Biochemist: The target is a DUF2171 domain-containing protein from Streptomyces: MTDERPPIGETVRDEETGRVGEVTGHHGRYVQLRPLLGGREWDAEPARLRQVSTTELLSARVAALNSLTRRTSST

The starting binder is a nanobody, numbered sequentially along its chain: QVQLVESGGGLVQAGGSLRLSCAASGSTSSIDGFGWYRQAPGKQRDFLAVISFGGNAAYADSVKGRFTISRDNAKNTAYLQMNSLKVEDTAVYYCAALVYTDGDRLYWGQGTQVTVSS

The predicted pose of the binder on its target:
Amino acid sequence: MTDERPPIGETVRDEETGRVGEVTGHHGRYVQLRPLLGGREWDAEPARLRQVSTTELLSARVAALNSLTRRTSST
Amino acid sequence: QVQLVESGGGLVQAGGSLRLSCAASGSTSSIDGFGWYRQAPGKQRDFLAVISFGGNAAYADSVKGRFTISRDNAKNTAYLQMNSLKVEDTAVYYCAALVYTDGDRLYWGQGTQVTVSS
């Protein structure tokens, strides 16, 4: 009950989008997530988030490395 | 089924280096990714590094700049070069291999002990 929202820094799967993301904040009842490779953050309801297994997280990291074009930060 | 055989662990002085190897054998030549993890006594298992089939790698912040993951696809082997070792690097190091064609199956080695003494 008291641990419904994953802590900042935790990696979770958003069941609505099928995406794995890192928690960057809590906004009211919502959890703010960032893509593993960076990019546009999104808000998710805690009830749609699941803990990721070690398998799922490694799979997400490998998939990101396979399909990622590295982002260049603008200055 | 894939079996992973780790080697290269042992005792090393702080500031030293070790190179771990993880040789994959079994029914497939298509290891989609390798990962290295470690677990110290009383602590949770920590992610260290991952390398894709194409050779792109990512690292945990705690080891970036000191550890380097690489792979040799012809040998189905991954390596972890560990430099500037510290006492806090003491742990059992585990290799993991991901195979997508096996339902995103993750295979683990039995682990190899790395002990860093000061």

Structural biologist: All the structures and binding effects here are computed predictions, not laboratory measurements.

Biochemist: Binder Gly33 grazes target Val62, and binder Leu106 rests against target Thr54 and Thr55. Is Gly33Trp + Leu106Ser something I'd regret ordering?

Structural biologist: Probably; predicted binding gets worse. No reliable pose emerges. Tryptophan may crowd Val62, or serine may sacrifice the leucine's packing.

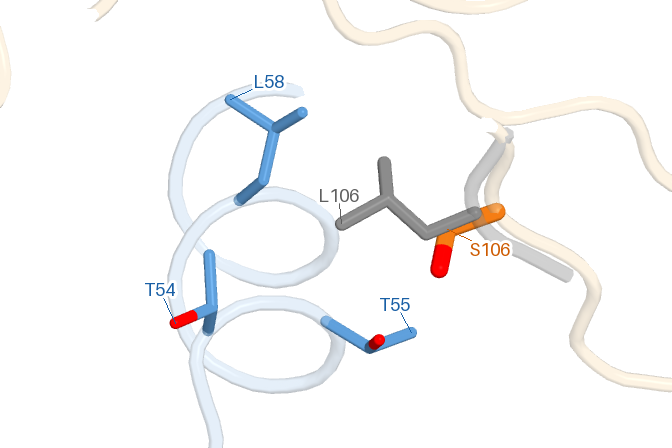
Leu106Ser is overlaid on the earlier pose near target Thr54, Thr55 and Leu58, with the old side chain gray, the new orange and target residues blue. Each close-up shows one of several predicted models, with close polar atoms joined by dashes; only those that persist from model to model count as bonds in the text.

Biochemist: In CDR2, Val50 meets target Leu58, Arg61 and Leu65, and binder Ser52 also meets Leu65. Would Val50Phe + Ser52Met bind weaker than the running best, or stronger?

Structural biologist: Weaker, the prediction says, with no trustworthy placement. Two larger side chains may not fit against this target helix.

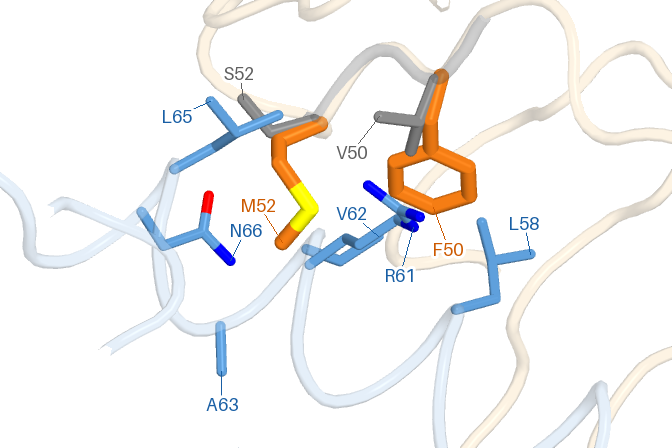
Val50Phe + Ser52Met is overlaid on the earlier pose beside target Leu58, Arg61 and Leu65.

Biochemist: Gly35 in CDR1 just reaches target Leu58. Verdict on Gly35Leu?

Structural biologist: Detrimental, as modelled. The pose is uncertain, but glycine plausibly leaves room for the target's leucine, which a side chain would obstruct.

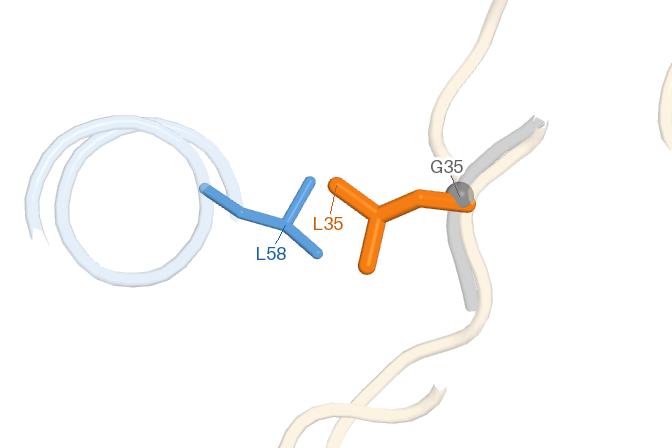
Gly35Leu is overlaid on the earlier pose beside target Leu58.

Biochemist: Binder Ser52 lies against target Leu65, which binder Ala57 only brushes. Would Ser52Asn + Ala57Thr strengthen the grip?

Structural biologist: Yes, predicted binding strengthens, making this the running best. Asn52 keeps the Leu65 contact and hydrogen-bonds to target Asn66, while Thr57 stays marginal. The amide's longer reach may explain it, though neither substitution is tested alone.

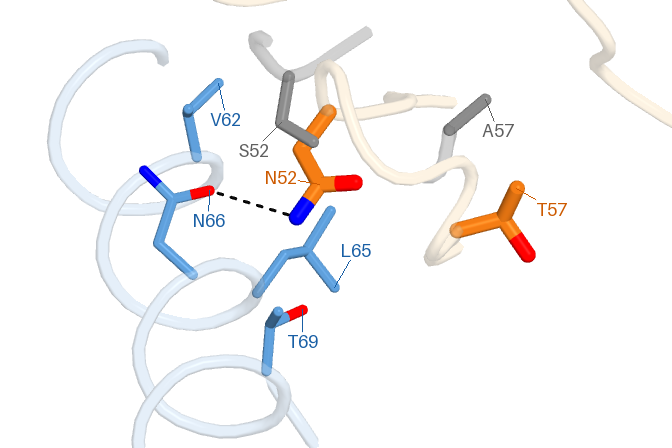
Ser52Asn + Ala57Thr appears with target Leu65 and Asn66.

Biochemist: Binder Val50 contacts target Leu58, Arg61 and Leu65; binder Thr57 skims Leu65; and CDR3's Leu98 covers target Leu58, Ser59 and Val62. True or false: Val50Thr + Thr57Phe + Leu98Ile would boost affinity.

Structural biologist: False; predicted affinity falls sharply, leaving no dependable pose. Added polarity at 50, bulk at 57 or altered branching at 98 could each spoil the fit.

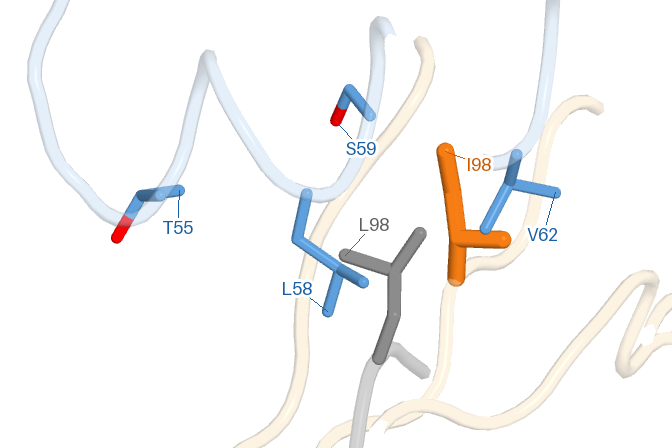
Leu98Ile appears with target Leu58, Ser59 and Val62.

Biochemist: Binder Gly33 and Ile51 lightly touch target Val62 and Leu65 respectively, while binder Asn52 engages Leu65 and Asn66. Would I regret Gly33Ser + Ile51Val + Asn52Ser?

Structural biologist: Probably; computed binding is much worse, and the geometry is unresolved. Losing the Asn66 bond may contribute, but the starting design docks with Ser52, so I suspect the other substitutions too.

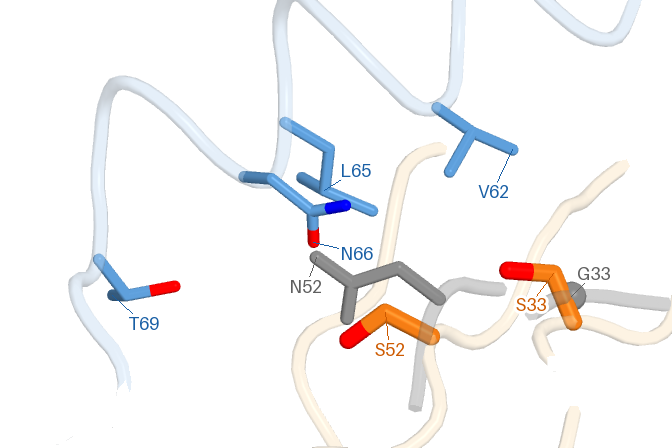
Asn52Ser + Gly33Ser appears with target Val62, Leu65 and Asn66.

Biochemist: Again, binder Asn52 bonds to target Asn66, and binder Thr57 brushes target Leu65. Is Asn52Asp + Thr57Ser weaker or stronger?

Structural biologist: Much weaker in the prediction, without a credible pose. Aspartate adds charge and lacks asparagine's side-chain hydrogen-bond donor, a plausible cause, although Ser57 could share the blame.

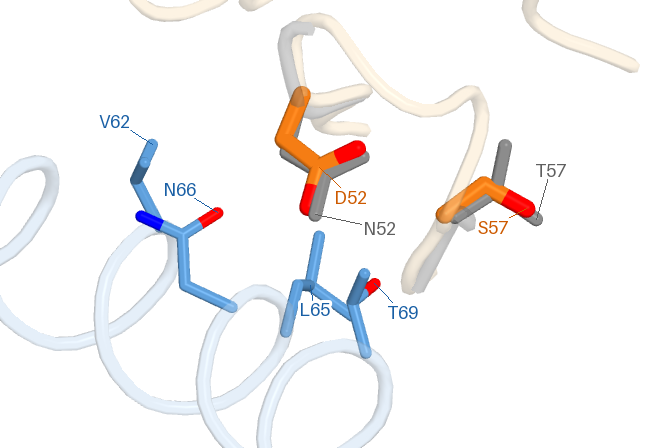
Asn52Asp + Thr57Ser is overlaid on the earlier pose near target Leu65 and Asn66.

Biochemist: Gly54 in CDR2 has no consistent target contact. Verdict on Gly54Leu?

Structural biologist: Detrimental, by prediction. Leucine gains a contact with target Thr69, so the contacts don't explain the loss.

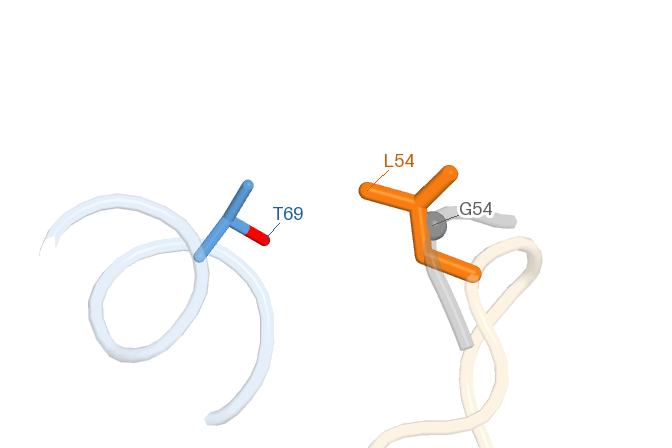
Gly54Leu appears with target Thr69.

Biochemist: The binder's Ala58 scarcely reaches target Leu37 and Leu65. Would Ala58Leu tighten the grip?

Structural biologist: Yes, modelled binding strengthens, and the substitution is kept. The leucine nestles against target Leu37, Arg61 and Leu65, probably filling a hydrophobic gap between loop and helix. Elsewhere, binder Val50 loses Leu65, while binder Tyr100 gains contacts with target Ser59 and Val62, including a hydrogen bond to Ser59's backbone.

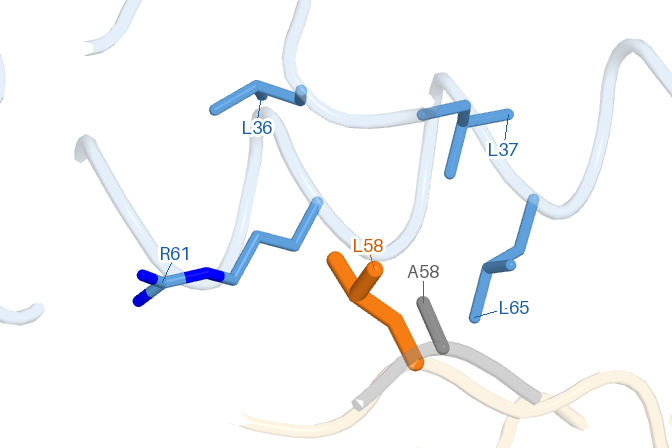
Ala58Leu appears with target Leu36, Leu37, Arg61 and Leu65.

Biochemist: Binder Leu98 sits on target Leu58, Ser59 and Val62. True or false: Leu98Lys would raise affinity.

Structural biologist: False; expected affinity drops steeply, and no convincing pose remains. Burying a charge against that largely nonpolar patch is probably costly.

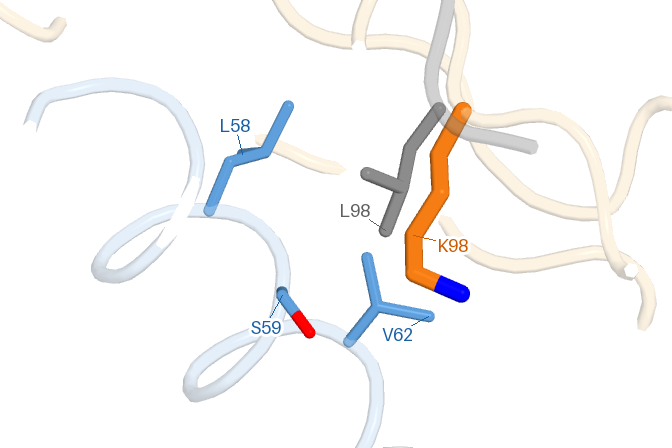
Leu98Lys is overlaid on the earlier pose beside target Leu58, Ser59 and Val62.

Biochemist: Would I regret Leu98Glu, putting the opposite charge on that patch?

Structural biologist: Probably; predicted binding is far worse, again with uncertain placement. Both charges fail, which suggests this position needs a hydrophobic side chain.

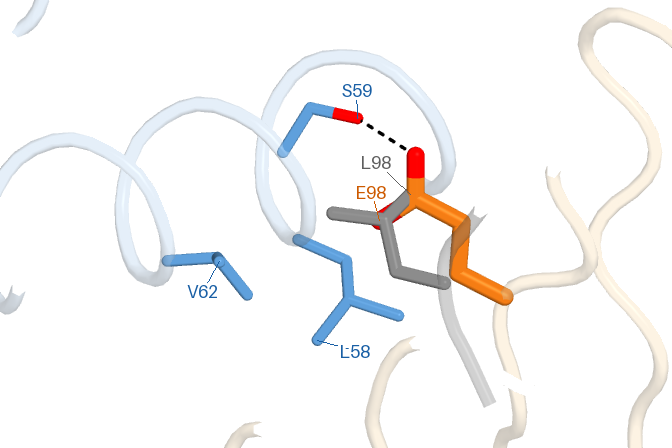
Leu98Glu appears with target Leu58, Ser59 and Val62.

Biochemist: Binder Ser30, Phe34 and Gly103 make no lasting target contacts. Would Ser30His + Phe34Tyr + Gly103Arg bind weaker or stronger?

Structural biologist: Probably neither; the predictions are roughly equal, so the running best stands. Only Arg103 reaches the target, grazing Thr55. Target Leu58 trades binder Leu98 for Leu106, and binder Tyr100 releases target Ser59, apparently at little net cost.

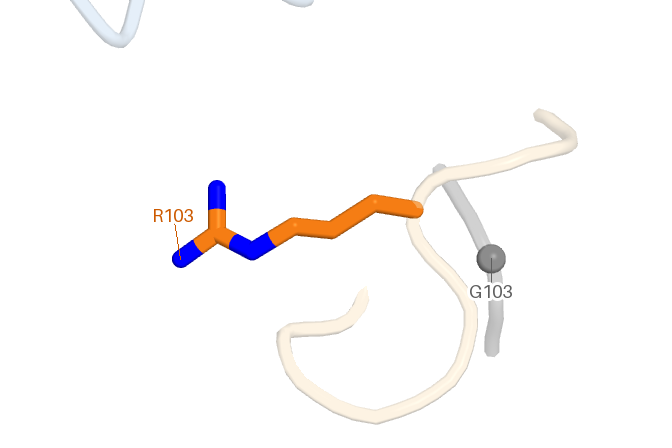
Gly103Arg is shown with no target residue close enough to draw.

Biochemist: Binder Asn52 now bonds to target Asn66 and the Leu65 backbone. In CDR3, Asp104 bonds to target Ser59, while neighboring Arg105 has no steady partner. Verdict on Asn52Ser + Asp104Leu + Arg105Gly?

Structural biologist: Strongly detrimental, as computed, with no reliable pose. Hydrogen bonds may be lost at two sites, and glycine may loosen the loop.

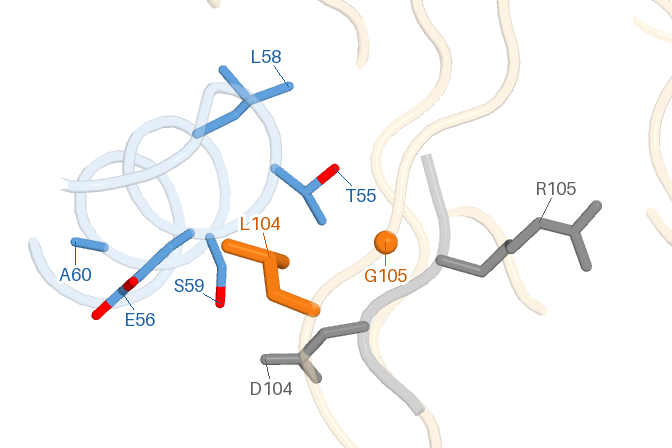
Asp104Leu + Arg105Gly is overlaid on the earlier pose near target Thr55, Glu56 and Ser59.

Biochemist: With binder Asp104 bonded to target Ser59, and binder Leu106 against target Thr54 and Thr55, would Asp104Lys + Leu106Ser strengthen the grip?

Structural biologist: No, the modelled grip weakens. Lys104 merely brushes Ser59, and Ser106 hydrogen-bonds to Thr55 but leaves Thr54. Binder Tyr37 also loses Thr54, binder Val50 loses target Leu58, and binder Tyr100 loses its Ser59 bond. One new hydrogen bond apparently cannot repay all that.

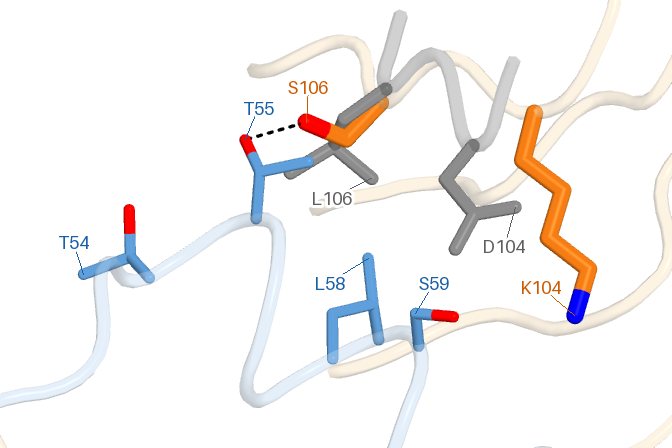
Leu106Ser + Asp104Lys appears with target Thr54, Thr55 and Ser59.

Biochemist: Ser29 in CDR1 has no regular target contact. True or false: Ser29Thr would boost affinity.

Structural biologist: False; predicted affinity stays level, and serine stays. Threonine finds no partner either, so its extra methyl probably goes unused.

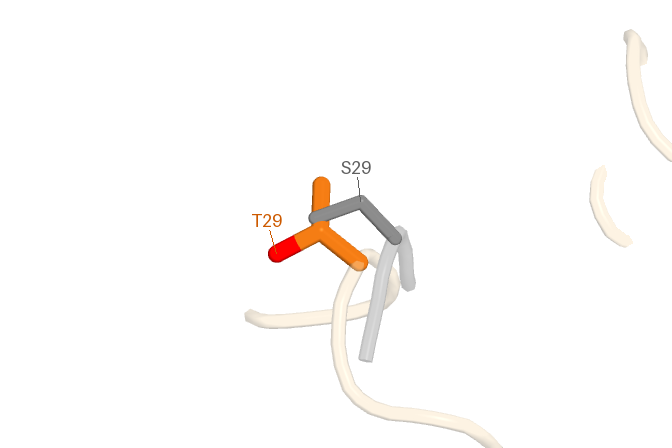
Ser29Thr is shown with no target residue within drawing range.

Biochemist: Binder Asp104 hydrogen-bonds to target Ser59. Would I regret ordering Asp104Glu?

Structural biologist: Not really; expected binding is about unchanged, and the running best keeps aspartate. The longer carboxylate preserves the bond, which may be enough, even though binder Tyr100 loses its Ser59 and Val62 contacts.

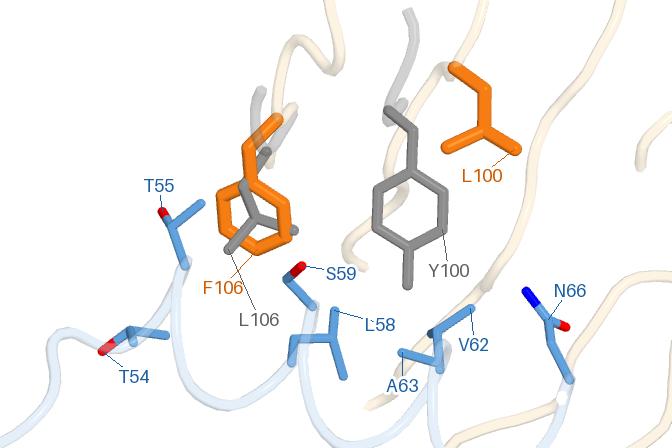
Tyr100Leu + Leu106Phe is overlaid on the earlier pose near target Thr54, Thr55, Ser59 and Val62.

Biochemist: One round comes just before Asp104Glu, on the same running best. Binder Gly33 skims target Val62; binder Tyr100 contacts target Ser59 and Val62 and bonds to the Ser59 and Ala63 backbones; binder Leu106 meets target Thr54 and Thr55. Is Gly33Pro + Tyr100Leu + Leu106Phe weaker or stronger?

Structural biologist: Far weaker, as predicted, with no settled pose. Unlike the conservative Asp104Glu, these substitutions offer several ways to disrupt the fit: proline may distort CDR1, leucine lacks tyrosine's hydroxyl, and phenylalanine may crowd the threonines.

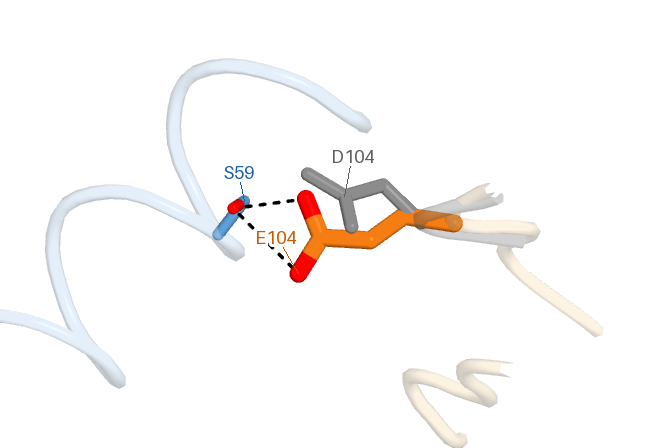
Asp104Glu appears with target Ser59.

Biochemist: Binder Asp32 grazes target Val62, while binder Phe53 and Gly54 lack steady contacts. Verdict on Asp32Lys + Phe53Arg + Gly54Leu?

Structural biologist: Beneficial in the prediction, so all three are kept. Leu54 meets target Thr69, Lys32 still only grazes Val62, Arg53 has no steady partner, and binder Tyr100 loses Ser59 and Val62. Gly54Leu alone makes the same Thr69 contact in an earlier round yet fares worse, so context seems to matter. Added positive charge might help, but the contacts don't settle it.

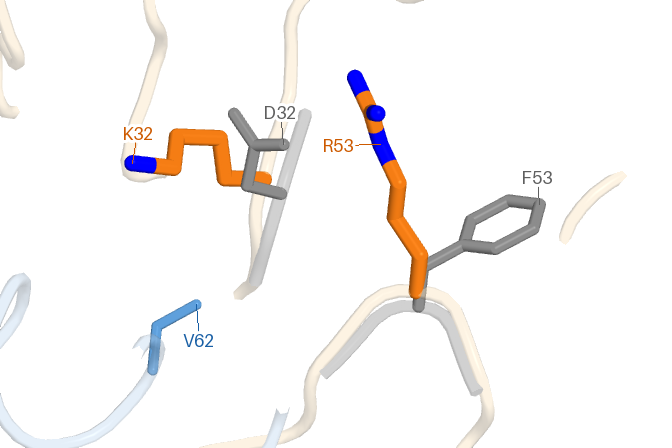
Asp32Lys + Phe53Arg appears with target Val62.

Biochemist: Which design is best overall?

Structural biologist: That one, carrying Asp32Lys + Ser52Asn + Phe53Arg + Gly54Leu + Ala57Thr + Ala58Leu: QVQLVESGGGLVQAGGSLRLSCAASGSTSSIKGFGWYRQAPGKQRDFLAVINRLGNTLYADSVKGRFTISRDNAKNTAYLQMNSLKVEDTAVYYCAALVYTDGDRLYWGQGTQVTVSS

It is predicted to bind far better than the start, with moderate confidence in its interface.

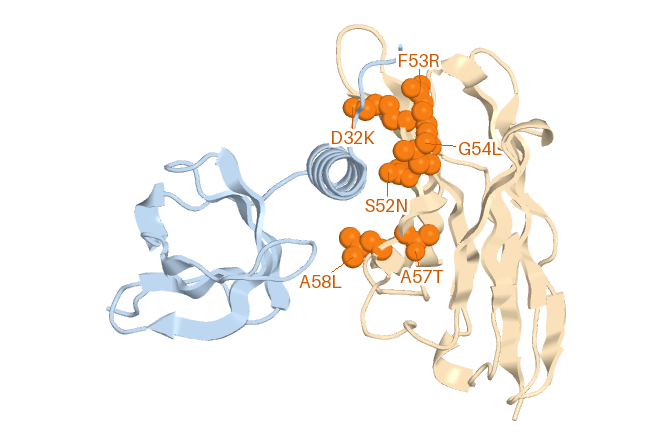
The final complex shows the target in pale blue, the binder in pale orange and the substituted side chains as orange spheres.

Biochemist: What does this target want from a binder?

Structural biologist: The predictions favor snug nonpolar packing along its helix: binder Leu98 on target Leu58 and Val62, binder Val50 on target Leu58 and Arg61, and binder Leu58 bridging target Leu37, Arg61 and Leu65. Binder Tyr37, Leu106 and Trp108 gather around target Thr54, and binder Phe47 meets target Arg61.

For polar contacts, they favor a neutral amide at binder 52 for target Asn66, and either carboxylate at binder 104 for target Ser59. Binder Tyr100's contacts appear dispensable, and binder Leu54 is favored only in combination.

They argue against charge at binder 98 and bulk at 35. More tentatively, since those substitutions come in groups, they discourage replacing binder Gly33, Val50 or Leu106.